# Reading an Antibody Interface on the Repressor IclR

The surface in question is a patch of IclR, a bacterial transcriptional repressor, built from helices on one side and a strand with its connecting loop on the other. An antibody Fv covers it, with heavy and light chains both in contact. What does each part of that patch ask of the residue facing it? Both the structures and the verdicts on binding here are computed, the verdicts resting on how a structure prediction model scores the interface; nothing is measured.

Target, IclR: MATTPIPAKRGRKPAAATAQQAGGQVQSLTRGLKLLEWIAESHSSVALTELAQQAGLPNSTTHRLLTTMQQLGFVRQVGELGHWAVGAHAFVVGSSFLQAAICWPLSTRSCAS

Starting design, heavy then light chain: VH: QVQLLESGAVLARPGTSVKISCKASGFTFTPKSFHWVKQRPGQGLEWIGGNNKNSGTEMYDPKFQGRVTITADTSTSTVFMELSSLRSEDTAVYYCARLYQDTIAYWGQGTLVTVSS VL: DIQMTQSPSSLSASVGDRVTITCKASQDIDGDLSWYQQKPEKAPKSLIYYADALRDGVPSRFSGSGSGTDYTLTISSLQPEDFATYYCLQDRTSLPTFGGGTKVEIK

Predicted structure:
């Protein structure tokens, strides 16, 4: 079983020049969405230090991202240690996909166009 | 409503041992979330020991030279710190502390240990 | 071991003053720094964690900042109840260490 490595370098490695030129990505948005995915994959709550190690980010940066997502309802603190879990708003937003995708494949009666 | 209640003050002789208790209430008991901190009269705070948040092992400040042992009793939601071979410089207030978000957030009221011949 | 050099060791200020306390780490601690307030004969109280996050119930006049090796606690408008000693703590390494403390006295 491999141990979770300690990040060797600060932050991210820039993508290749072409990807960087095309990648006008907002780094904080990418980082936040990845954190949400990792929390969801745990199927339970996750410690901040574990998330930070997975992300290769400082604990303080990870905490700042998580508190921003919490204010928007995408994550929540649970338990007596204040670990992180997926918040209800993530389900609300994700359910919109089920509405659209299910209606078209099951159209014995088409949904409103 | 998180509450950490430490045992009462102790007067001890040099060379003996003391065992301080820290009873947790108002939350699910997690023994690895507790740390201990020393404060000599008129002095600053000194970390003694606790679970390392990265490795998960119990760590102790080498300045205590193996004289400190941290244990827990989950059936009573109590953490203990035992300090052996007491010396006069061990006269201090001893705090138990508990993590929230992997950082020390809650503190017991402190236990005064007085070591005198 | 990471040494935490906290300054000043003491200061005097008037109610309403802006107070700044600093902690310098002997090596990069990546924002793994907390601030605590301790009044005489009382247990420490947690103020700030992860360098700049305010604990619930802590007045907004307290703020934390910094990165790398240099960290600051600021009290924007000192109040009489802020008379206390303040400590920083790094917990980046397996051996957490406190700063030496800053005693804040109200004139």
């Amino acid at each position: 079983m491999a141990t979770t490595p300690i990040p060797a370098k600060r932050g991210r490695k820039p993508a290749a020049a072409t990807a960087q030129q095309a990648g006008g990505q907002v780094q904080s948005l990418t980082r936040g969405l990845k954190l949400l995915e990792w929390i969801a994959e745990s199927h339970s709550s996750v410690a901040l230090t574990e998330l930070a190690q997975q992300a290769g980010l400082p604990n303080s940066t990870t905490h700042r991202l998580l508190t921003t997502m919490q204010q928007l309802g995408f994550v929540r603190q649970v338990g007596e240690l204040g670990h992180w879990a997926v918040g209800a708003h993530a389900f609300v937003v994700g359910s919109s996909f089920l509405q659209a995708a299910i209606c078209w494949p099951l159209s014995t009666r088409s949904c409103a166009s | 409503q998180v509450q950490l209640l430490e045992s009462g003050a102790v007067l001890a002789r040099p060379g003996t041992s003391v065992k301080i208790s820290c009873k947790a209430s108002g939350f699910t008991f997690t023994p690895k979330s507790f740390h201990w901190v020393k404060q000599r009269p008129g002095q600053g705070l000194e970390w003694i020991g606790g679970n390392n948040k990265n490795s998960g092992t119990e760590m102790y400040d080498p300045k205590f030279q193996g004289r400190v042992t941290i244990t827990a009793d989950t059936s009573t939601s109590t953490v203990f710190m035992e300090l052996s071979s007491l010396r006069s410089e061990d006269t201090a207030v001893y705090y138990c502390a508990r993590l929230y978000q992997d950082t020390i957030a809650y503190w017991g009221q402190g236990t005064l240990v007085t070591v005198s011949s | 071991d990471i040494q935490m050099t906290q300054s000043p060791s003491s200061l005097s200020a008037s109610v309403g003053d802006r107070v700044t306390i600093t902690c310098k780490a002997s090596q990069d601690i990546d924002g793994d720094l907390s601030w605590y307030q301790q009044k005489p004969e009382k247990a420490p109280k947690s103020l700030i964690y992860y360098a700049d996050a305010l604990r619930d119930g802590v007045p907004s006049r307290f703020s934390g900042s910094g990165s790398g090796t240099d960290y600051t606690l600021t009290i924007s408008s000192l109040q009489p109840e802020d008379f206390a000693t303040y400590y920083c703590l790094q917990d980046r390494t397996s051996l957490p260490t406190f700063g030496g403390g800053t005693k804040v006295e109200i004139k």

Residues are numbered sequentially along each chain. The starting design is the first working design. Its heavy chain mostly faces target residues 79 to 84 and Thr49; its light chain mostly faces the helical residues Asn59, Ser60, His63 and Arg64.

## The helical side of the target

Let us begin with two substitutions made together, heavy Thr30Phe/light Tyr50Met. Heavy Thr30 rests against target Leu81, while light Tyr50 lies against target Leu48, Asn59, Ser60 and His63. Do they improve, impair or maintain binding? They likely impair it, and by a large margin, so the working design stands. The model finds no pose it trusts, which leaves no new contacts to read. Methionine gives up an aromatic ring and phenylalanine adds one, but the pair cannot tell us which change matters.

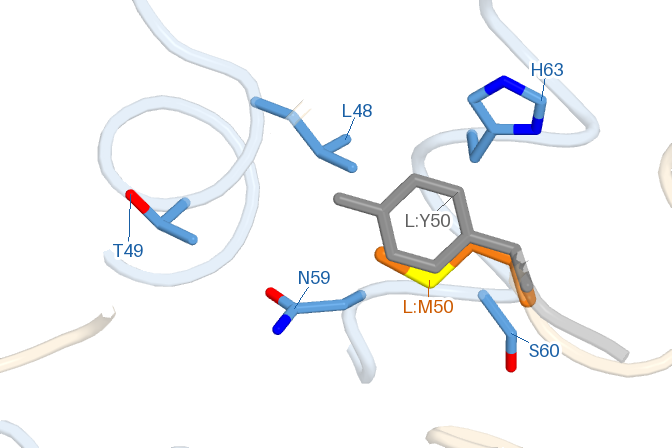
Light Tyr50Met, with the old side chain in gray, the new one in orange and target Leu48, Thr49, Asn59, Ser60 and His63 in blue. These views use one predicted model apiece and draw its polar contacts as dashes; some don't hold up in repeat predictions, and the text doesn't count them.

Now take heavy Asp102Pro. Heavy Asp102 hydrogen-bonds through its side chain to the backbone of target Leu48 and Thr49 and to the Thr49 side chain, and it also packs there. Where does the mutant stand relative to the working design? Far behind it, by prediction, and it is set aside. No reliable placement emerges. Proline's side chain cannot form hydrogen bonds, which probably explains much of the loss.

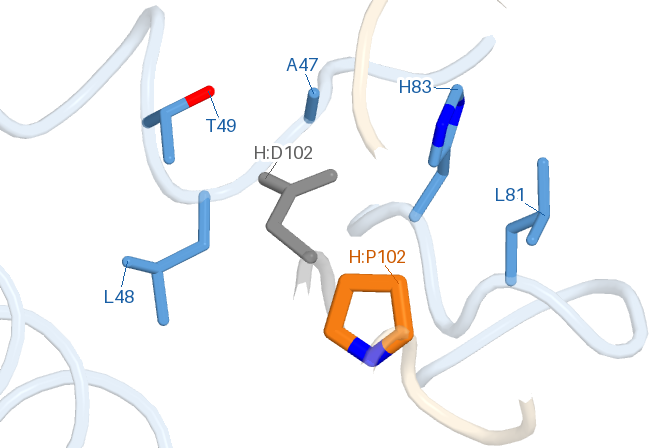
Heavy Asp102Pro, with target Ala47, Leu48, Thr49, Leu81 and His83.

What of light Asp32Thr? Light Asp32 hydrogen-bonds to target Asn59 and packs on it. How does the mutant bind compared with the working design? Much more weakly, the model predicts, so aspartate stays. The interface cannot be placed with confidence. Threonine is still polar but lacks the acidic group, and that group may be what suits Asn59.

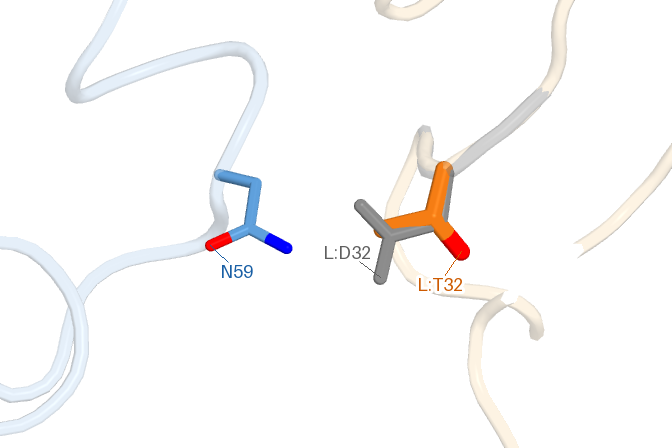
Light Asp32Thr, laid onto the earlier design's pose, with target Asn59.

## The third heavy loop against the strand

Heavy Tyr100 packs on target Glu80, Leu81 and Gly82. Is heavy Tyr100Gln an upgrade or a downgrade? A downgrade, in the model's estimate, though not among the most severe; tyrosine is kept. The glutamine hydrogen-bonds to the backbone of Glu80 and still packs on Leu81, and neighboring heavy Gln101 gains a hydrogen bond to target Gln77. These polar gains apparently do not repay the loss of the broad aromatic ring.

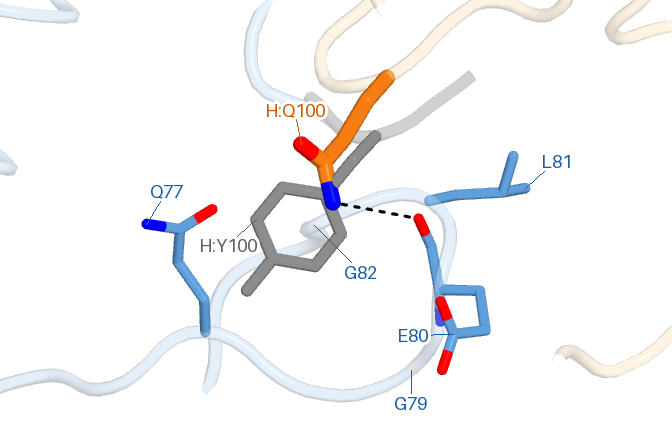
Heavy Tyr100Gln, with target Gln77, Gly79, Glu80, Leu81 and Gly82.

Suppose the same tyrosine is removed altogether, in heavy Tyr100Gly/light Asp30Glu. Light Asp30 sits against target Pro58. Is the pair tolerated without loss of affinity? No; a large loss is predicted, and neither substitution is carried forward. The model offers no dependable pose. Glycine has no side chain to cover Glu80, Leu81 and Gly82, a plausible cause, but light Asp30Glu changes at the same time and the two effects cannot be separated here.

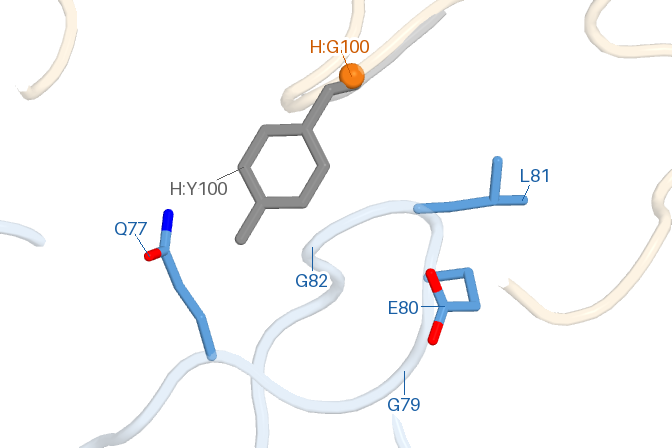
Heavy Tyr100Gly, laid onto the earlier design's pose, with target Gln77, Gly79, Glu80, Leu81 and Gly82.

Heavy Arg98 packs on target Glu80 and hydrogen-bonds to its backbone. Does heavy Arg98Asp improve, impair or maintain binding? It likely impairs it severely, and arginine remains in the working design. Again the complex has no settled arrangement. The substitution replaces a positive charge with a negative one beside an acidic target residue, so repulsion is a reasonable inference.

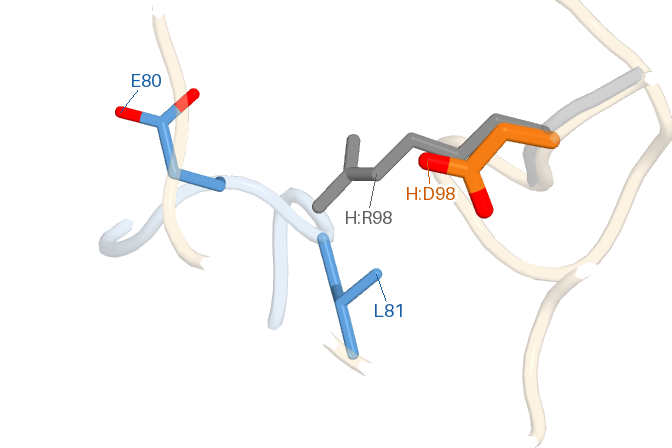
Heavy Arg98Asp, laid onto the earlier design's pose, with target Glu80 and Leu81.

Heavy Gln101 pairs backbone to backbone with target Leu81. Its side chain hydrogen-bonds to the backbone of Gly82 and to Trp84, where it also packs. Where does heavy Gln101Asn stand relative to the working design? Ahead of it, according to the prediction, so asparagine is carried forward. The backbone pairing with Leu81 and the hydrogen bond to Trp84 remain, and a new one reaches target His63. The shorter amide probably suits this mixed polar and aromatic spot better.

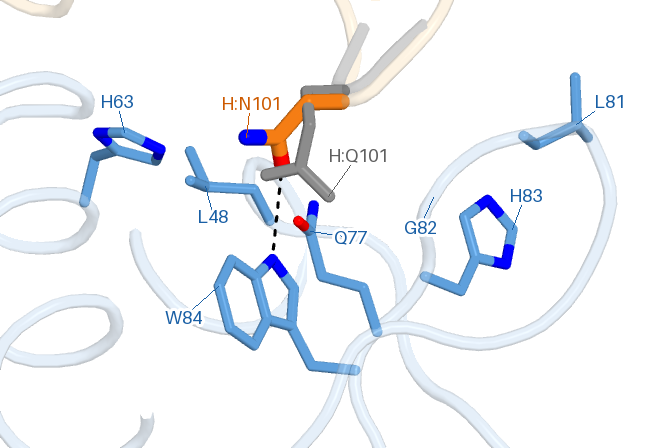
Heavy Gln101Asn, with target Leu48, His63, Gln77, Leu81, Gly82, His83 and Trp84.

## Small side chains and the light framework

Heavy Ser33 makes only slight contact with target Leu81. How does the heavy Ser33Trp mutant bind compared with the working design? Far more weakly, by the model's reckoning, and serine stays. The pose is too uncertain to interpret. Tryptophan is very much larger than serine, so crowding is the likely trouble.

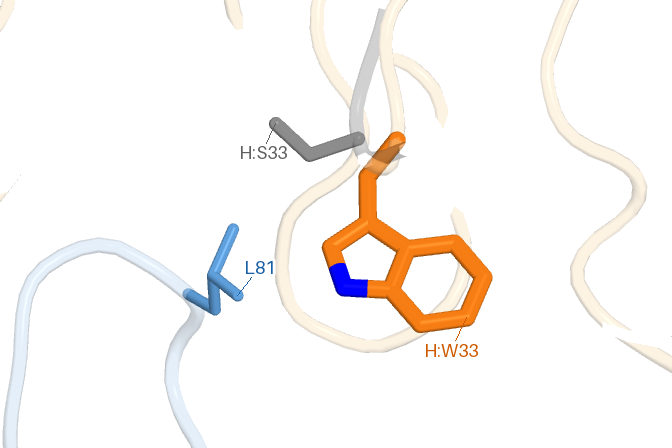
Heavy Ser33Trp, laid onto the earlier design's pose, with target Leu81.

On the light chain, Ala53 just grazes target His63. Is light Ala53Leu an upgrade or a downgrade? A steep downgrade, as predicted, so the working design keeps alanine. No firm contacts can be assigned. Leucine offers more oily surface, but its extra bulk may not fit.

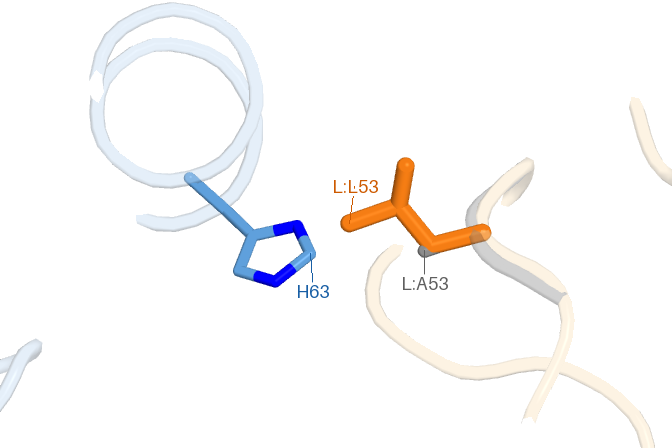
Light Ala53Leu, laid onto the earlier design's pose, with target His63.

Light Tyr49, a framework residue, hydrogen-bonds to target His63 and packs on it. Is light Tyr49His tolerated without loss of affinity? Yes, and predicted affinity even improves; histidine joins the working design. It still packs on His63, yet the hydrogen bond is gone. The contacts therefore do not explain the gain, though histidine does preserve an aromatic ring at this position.

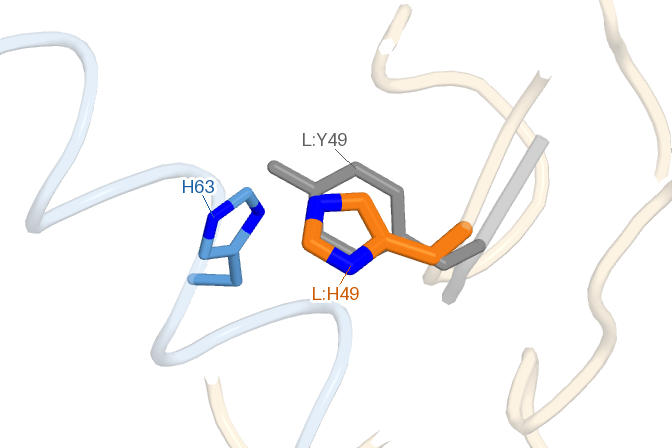
Light Tyr49His, with target His63.

## Heavy 101 and light 50

Heavy Asn101 now hydrogen-bonds to target His63 and Trp84 and pairs with the Leu81 backbone. Does heavy Asn101Tyr improve, impair or maintain binding? It likely impairs it, and greatly, so asparagine is retained. The model cannot commit to a binding arrangement. Tyrosine is much bulkier and lacks the amide, either of which could upset this site.

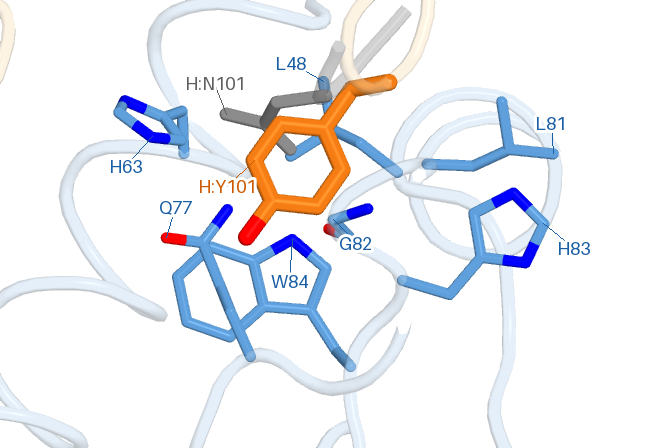
Heavy Asn101Tyr, laid onto the earlier design's pose, with target Leu48, His63, Gln77, Leu81, Gly82, His83 and Trp84.

Return to light Tyr50, which lies against target Leu48, Asn59, Ser60 and His63. Where does light Tyr50Phe stand relative to the working design? About level with it, in the computed ranking, and the working design keeps its tyrosine. Phenylalanine packs on the same four target residues. Since only the hydroxyl is removed, the ring appears to do most of the work.

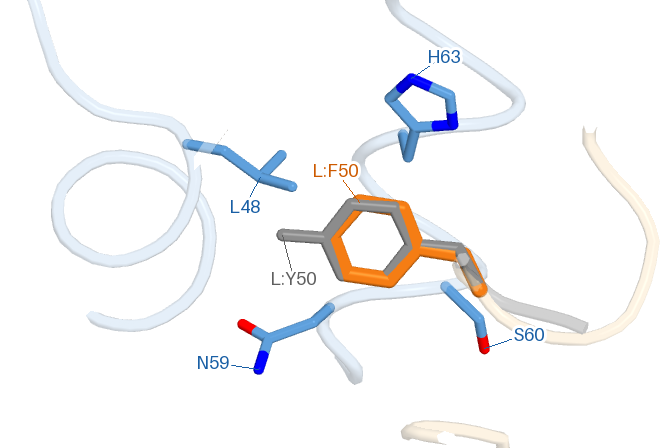
Light Tyr50Phe, with target Leu48, Asn59, Ser60 and His63.

Next come heavy Ser33Ala/heavy Asn101Gln. Ser33 still only brushes target Leu81, and Asn101 holds the contacts just described. How does this mutant bind compared with the working design? Much more weakly, the prediction says, and both residues revert. Ala33 keeps its slight contact. Gln101 retains His63 and the Leu81 pairing, packs on Gly82, and exchanges its hydrogen bond to Trp84 for one to Gln77. Heavy Lys53 gains a backbone hydrogen bond to Thr49, and heavy Tyr100 gains one to Gln77. Losing the Trp84 bond may matter, but the two substitutions are not separated.

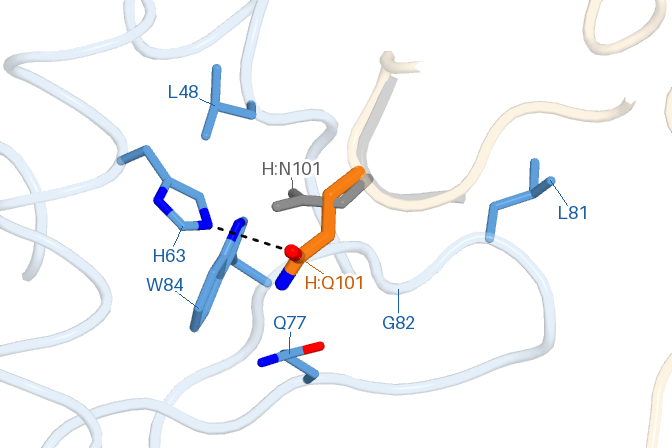
Heavy Asn101Gln, with target Leu48, His63, Gln77, Leu81, Gly82 and Trp84.

## The first loops of both chains

Light Gly31 has minimal contact with target Ser60. Is light Gly31Leu an upgrade or a downgrade? A marked downgrade, on the model's estimate, so glycine stays. Leucine does pack on Ser60, but neighboring light Asp30 loses its backbone hydrogen bond to that same serine. The added bulk probably disturbs the loop more than its contact helps.

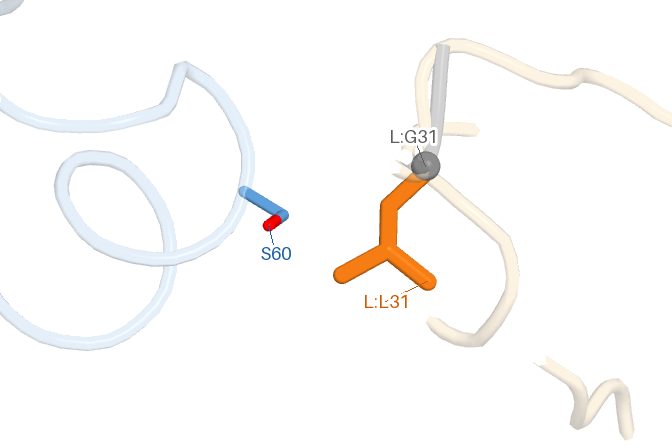
Light Gly31Leu, with the old binder laid onto the new pose, and target Ser60.

Consider heavy Gly26Thr/light Asp30Glu. Heavy Gly26 lightly touches target Glu80; light Asp30 packs on Pro58 and offers its backbone to Ser60. Is the pair tolerated without loss of affinity? Yes, with a predicted gain, and both substitutions enter the working design. Thr26 touches Glu80 as lightly as before, while Glu30 keeps the backbone bond to Ser60 but no longer packs on Pro58. These contacts do not account for the improvement, nor do they show which substitution supplies it.

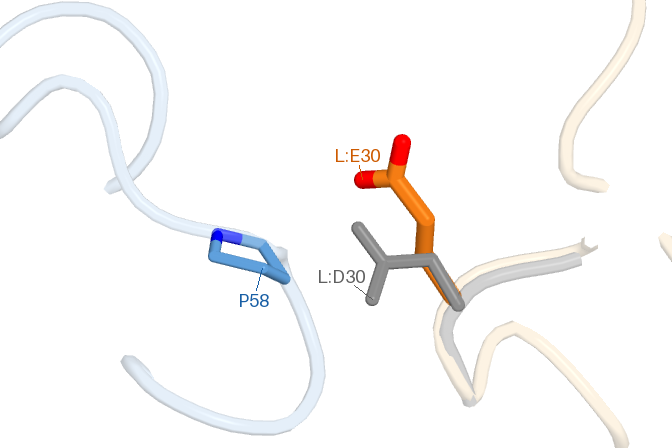
Light Asp30Glu, with target Pro58.

## Thr49 and Asn59, between the two chains

Heavy Lys53 packs on target Thr49. Does heavy Lys53Pro improve, impair or maintain binding? It likely impairs it by a wide margin, and lysine is kept. No pose earns the model's confidence. Proline replaces a long, flexible, charged side chain with a short, rigid ring, which probably cannot fill the same role.

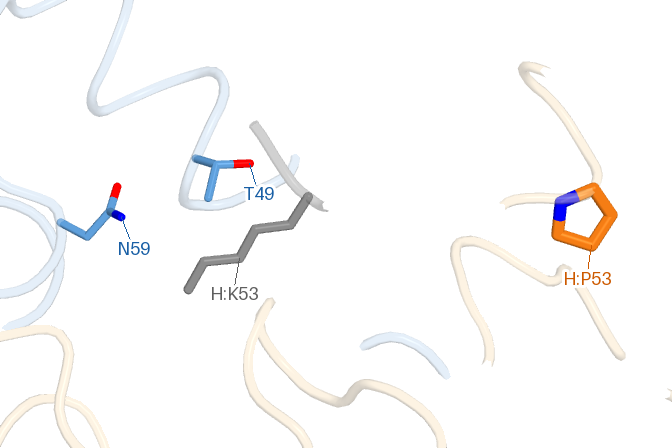
Heavy Lys53Pro, laid onto the earlier design's pose, with target Thr49 and Asn59.

Light Asp32 still hydrogen-bonds to and packs on target Asn59. Where does light Asp32Leu stand relative to the working design? Far behind, by prediction, so aspartate remains. Leucine packs on Asn59 but cannot hydrogen-bond to it through its side chain, a likely reason for the loss. Light Glu30 also loses its backbone bond to Ser60. Meanwhile heavy Arg98 packs on Glu80 and heavy Asp102 gains a hydrogen bond to His83, without rescuing the mutant.

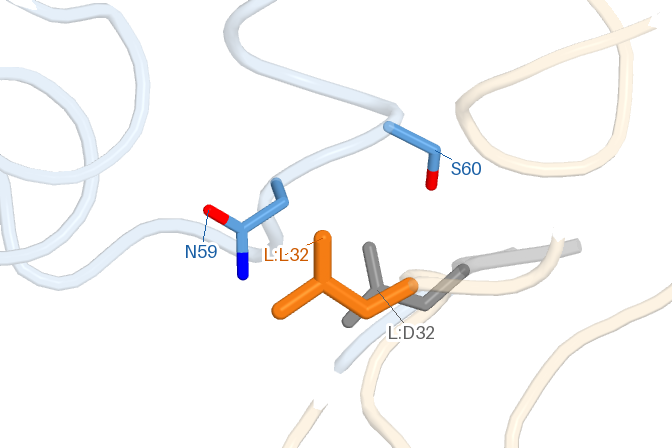
Light Asp32Leu, with target Asn59 and Ser60.

Finally, heavy Asp102Ile/light Glu30Asp. Heavy Asp102 hydrogen-bonds to both the backbone and side chain of target Thr49 and packs there; light Glu30 holds its backbone bond to Ser60. How does the mutant bind compared with the working design? Much more weakly, in the model's judgment, and neither substitution is adopted. Ile102 still packs on Thr49 but makes none of the hydrogen bonds, the probable weakness. Asp30 regains Pro58 and keeps Ser60. Heavy Arg98, Tyr100 and Asn101 gain packing on Glu80, Gln77 and Trp84 respectively, while Asn101 loses a hydrogen bond to Gln77. With two changes, the blame stays shared.

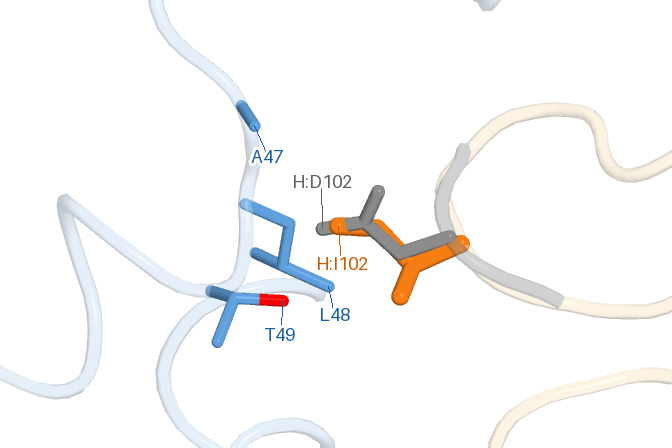
Heavy Asp102Ile, with target Ala47, Leu48 and Thr49.

The best design overall is thus the one carrying heavy Gly26Thr, heavy Gln101Asn, light Asp30Glu and light Tyr49His. It is predicted to bind far better than the start, in a confidently modelled pose.

Final design, heavy then light chain: VH: QVQLLESGAVLARPGTSVKISCKASTFTFTPKSFHWVKQRPGQGLEWIGGNNKNSGTEMYDPKFQGRVTITADTSTSTVFMELSSLRSEDTAVYYCARLYNDTIAYWGQGTLVTVSS VL: DIQMTQSPSSLSASVGDRVTITCKASQDIEGDLSWYQQKPEKAPKSLIHYADALRDGVPSRFSGSGSGTDYTLTISSLQPEDFATYYCLQDRTSLPTFGGGTKVEIK

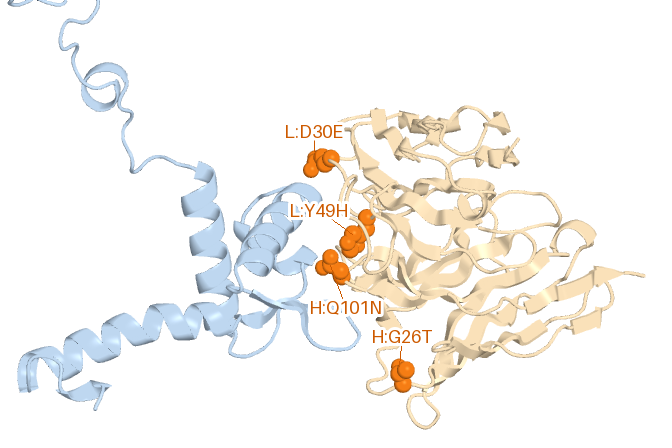
The whole final complex, with the target in pale blue, the binder in pale orange and the side chains that differ from the start as orange spheres.

## What this target wants from a binder

The predictions favor a polar, precisely sized heavy loop against the strand. Asparagine at heavy 101 suits His63, Gln77 and Trp84; glutamine and tyrosine fare worse, though one glutamine test includes a second change. Heavy 100 wants a broad aromatic ring over Glu80, Leu81 and Gly82. Heavy 98 should not be acidic so close to Glu80.

Toward the helices, two aspartates stand out. Light Asp32 serves Asn59, where neither threonine nor leucine substitutes well. Heavy Asp102 serves Thr49, where proline fails and isoleucine fails in company with another change. Light 50 wants an aromatic ring, with or without the hydroxyl, and light 49 favors histidine over tyrosine. Heavy Lys53 is best not exchanged for proline. Light Asp52 forms a salt bridge with Arg64 that is never tested, but the charges match and there is good reason to keep it.

Where contact is slight, restraint is favored: tryptophan at heavy 33 and leucine at light 31 or light 53 all look costly. Threonine at heavy 26 and glutamate at light 30 come as a helpful pair, and their separate worth remains open.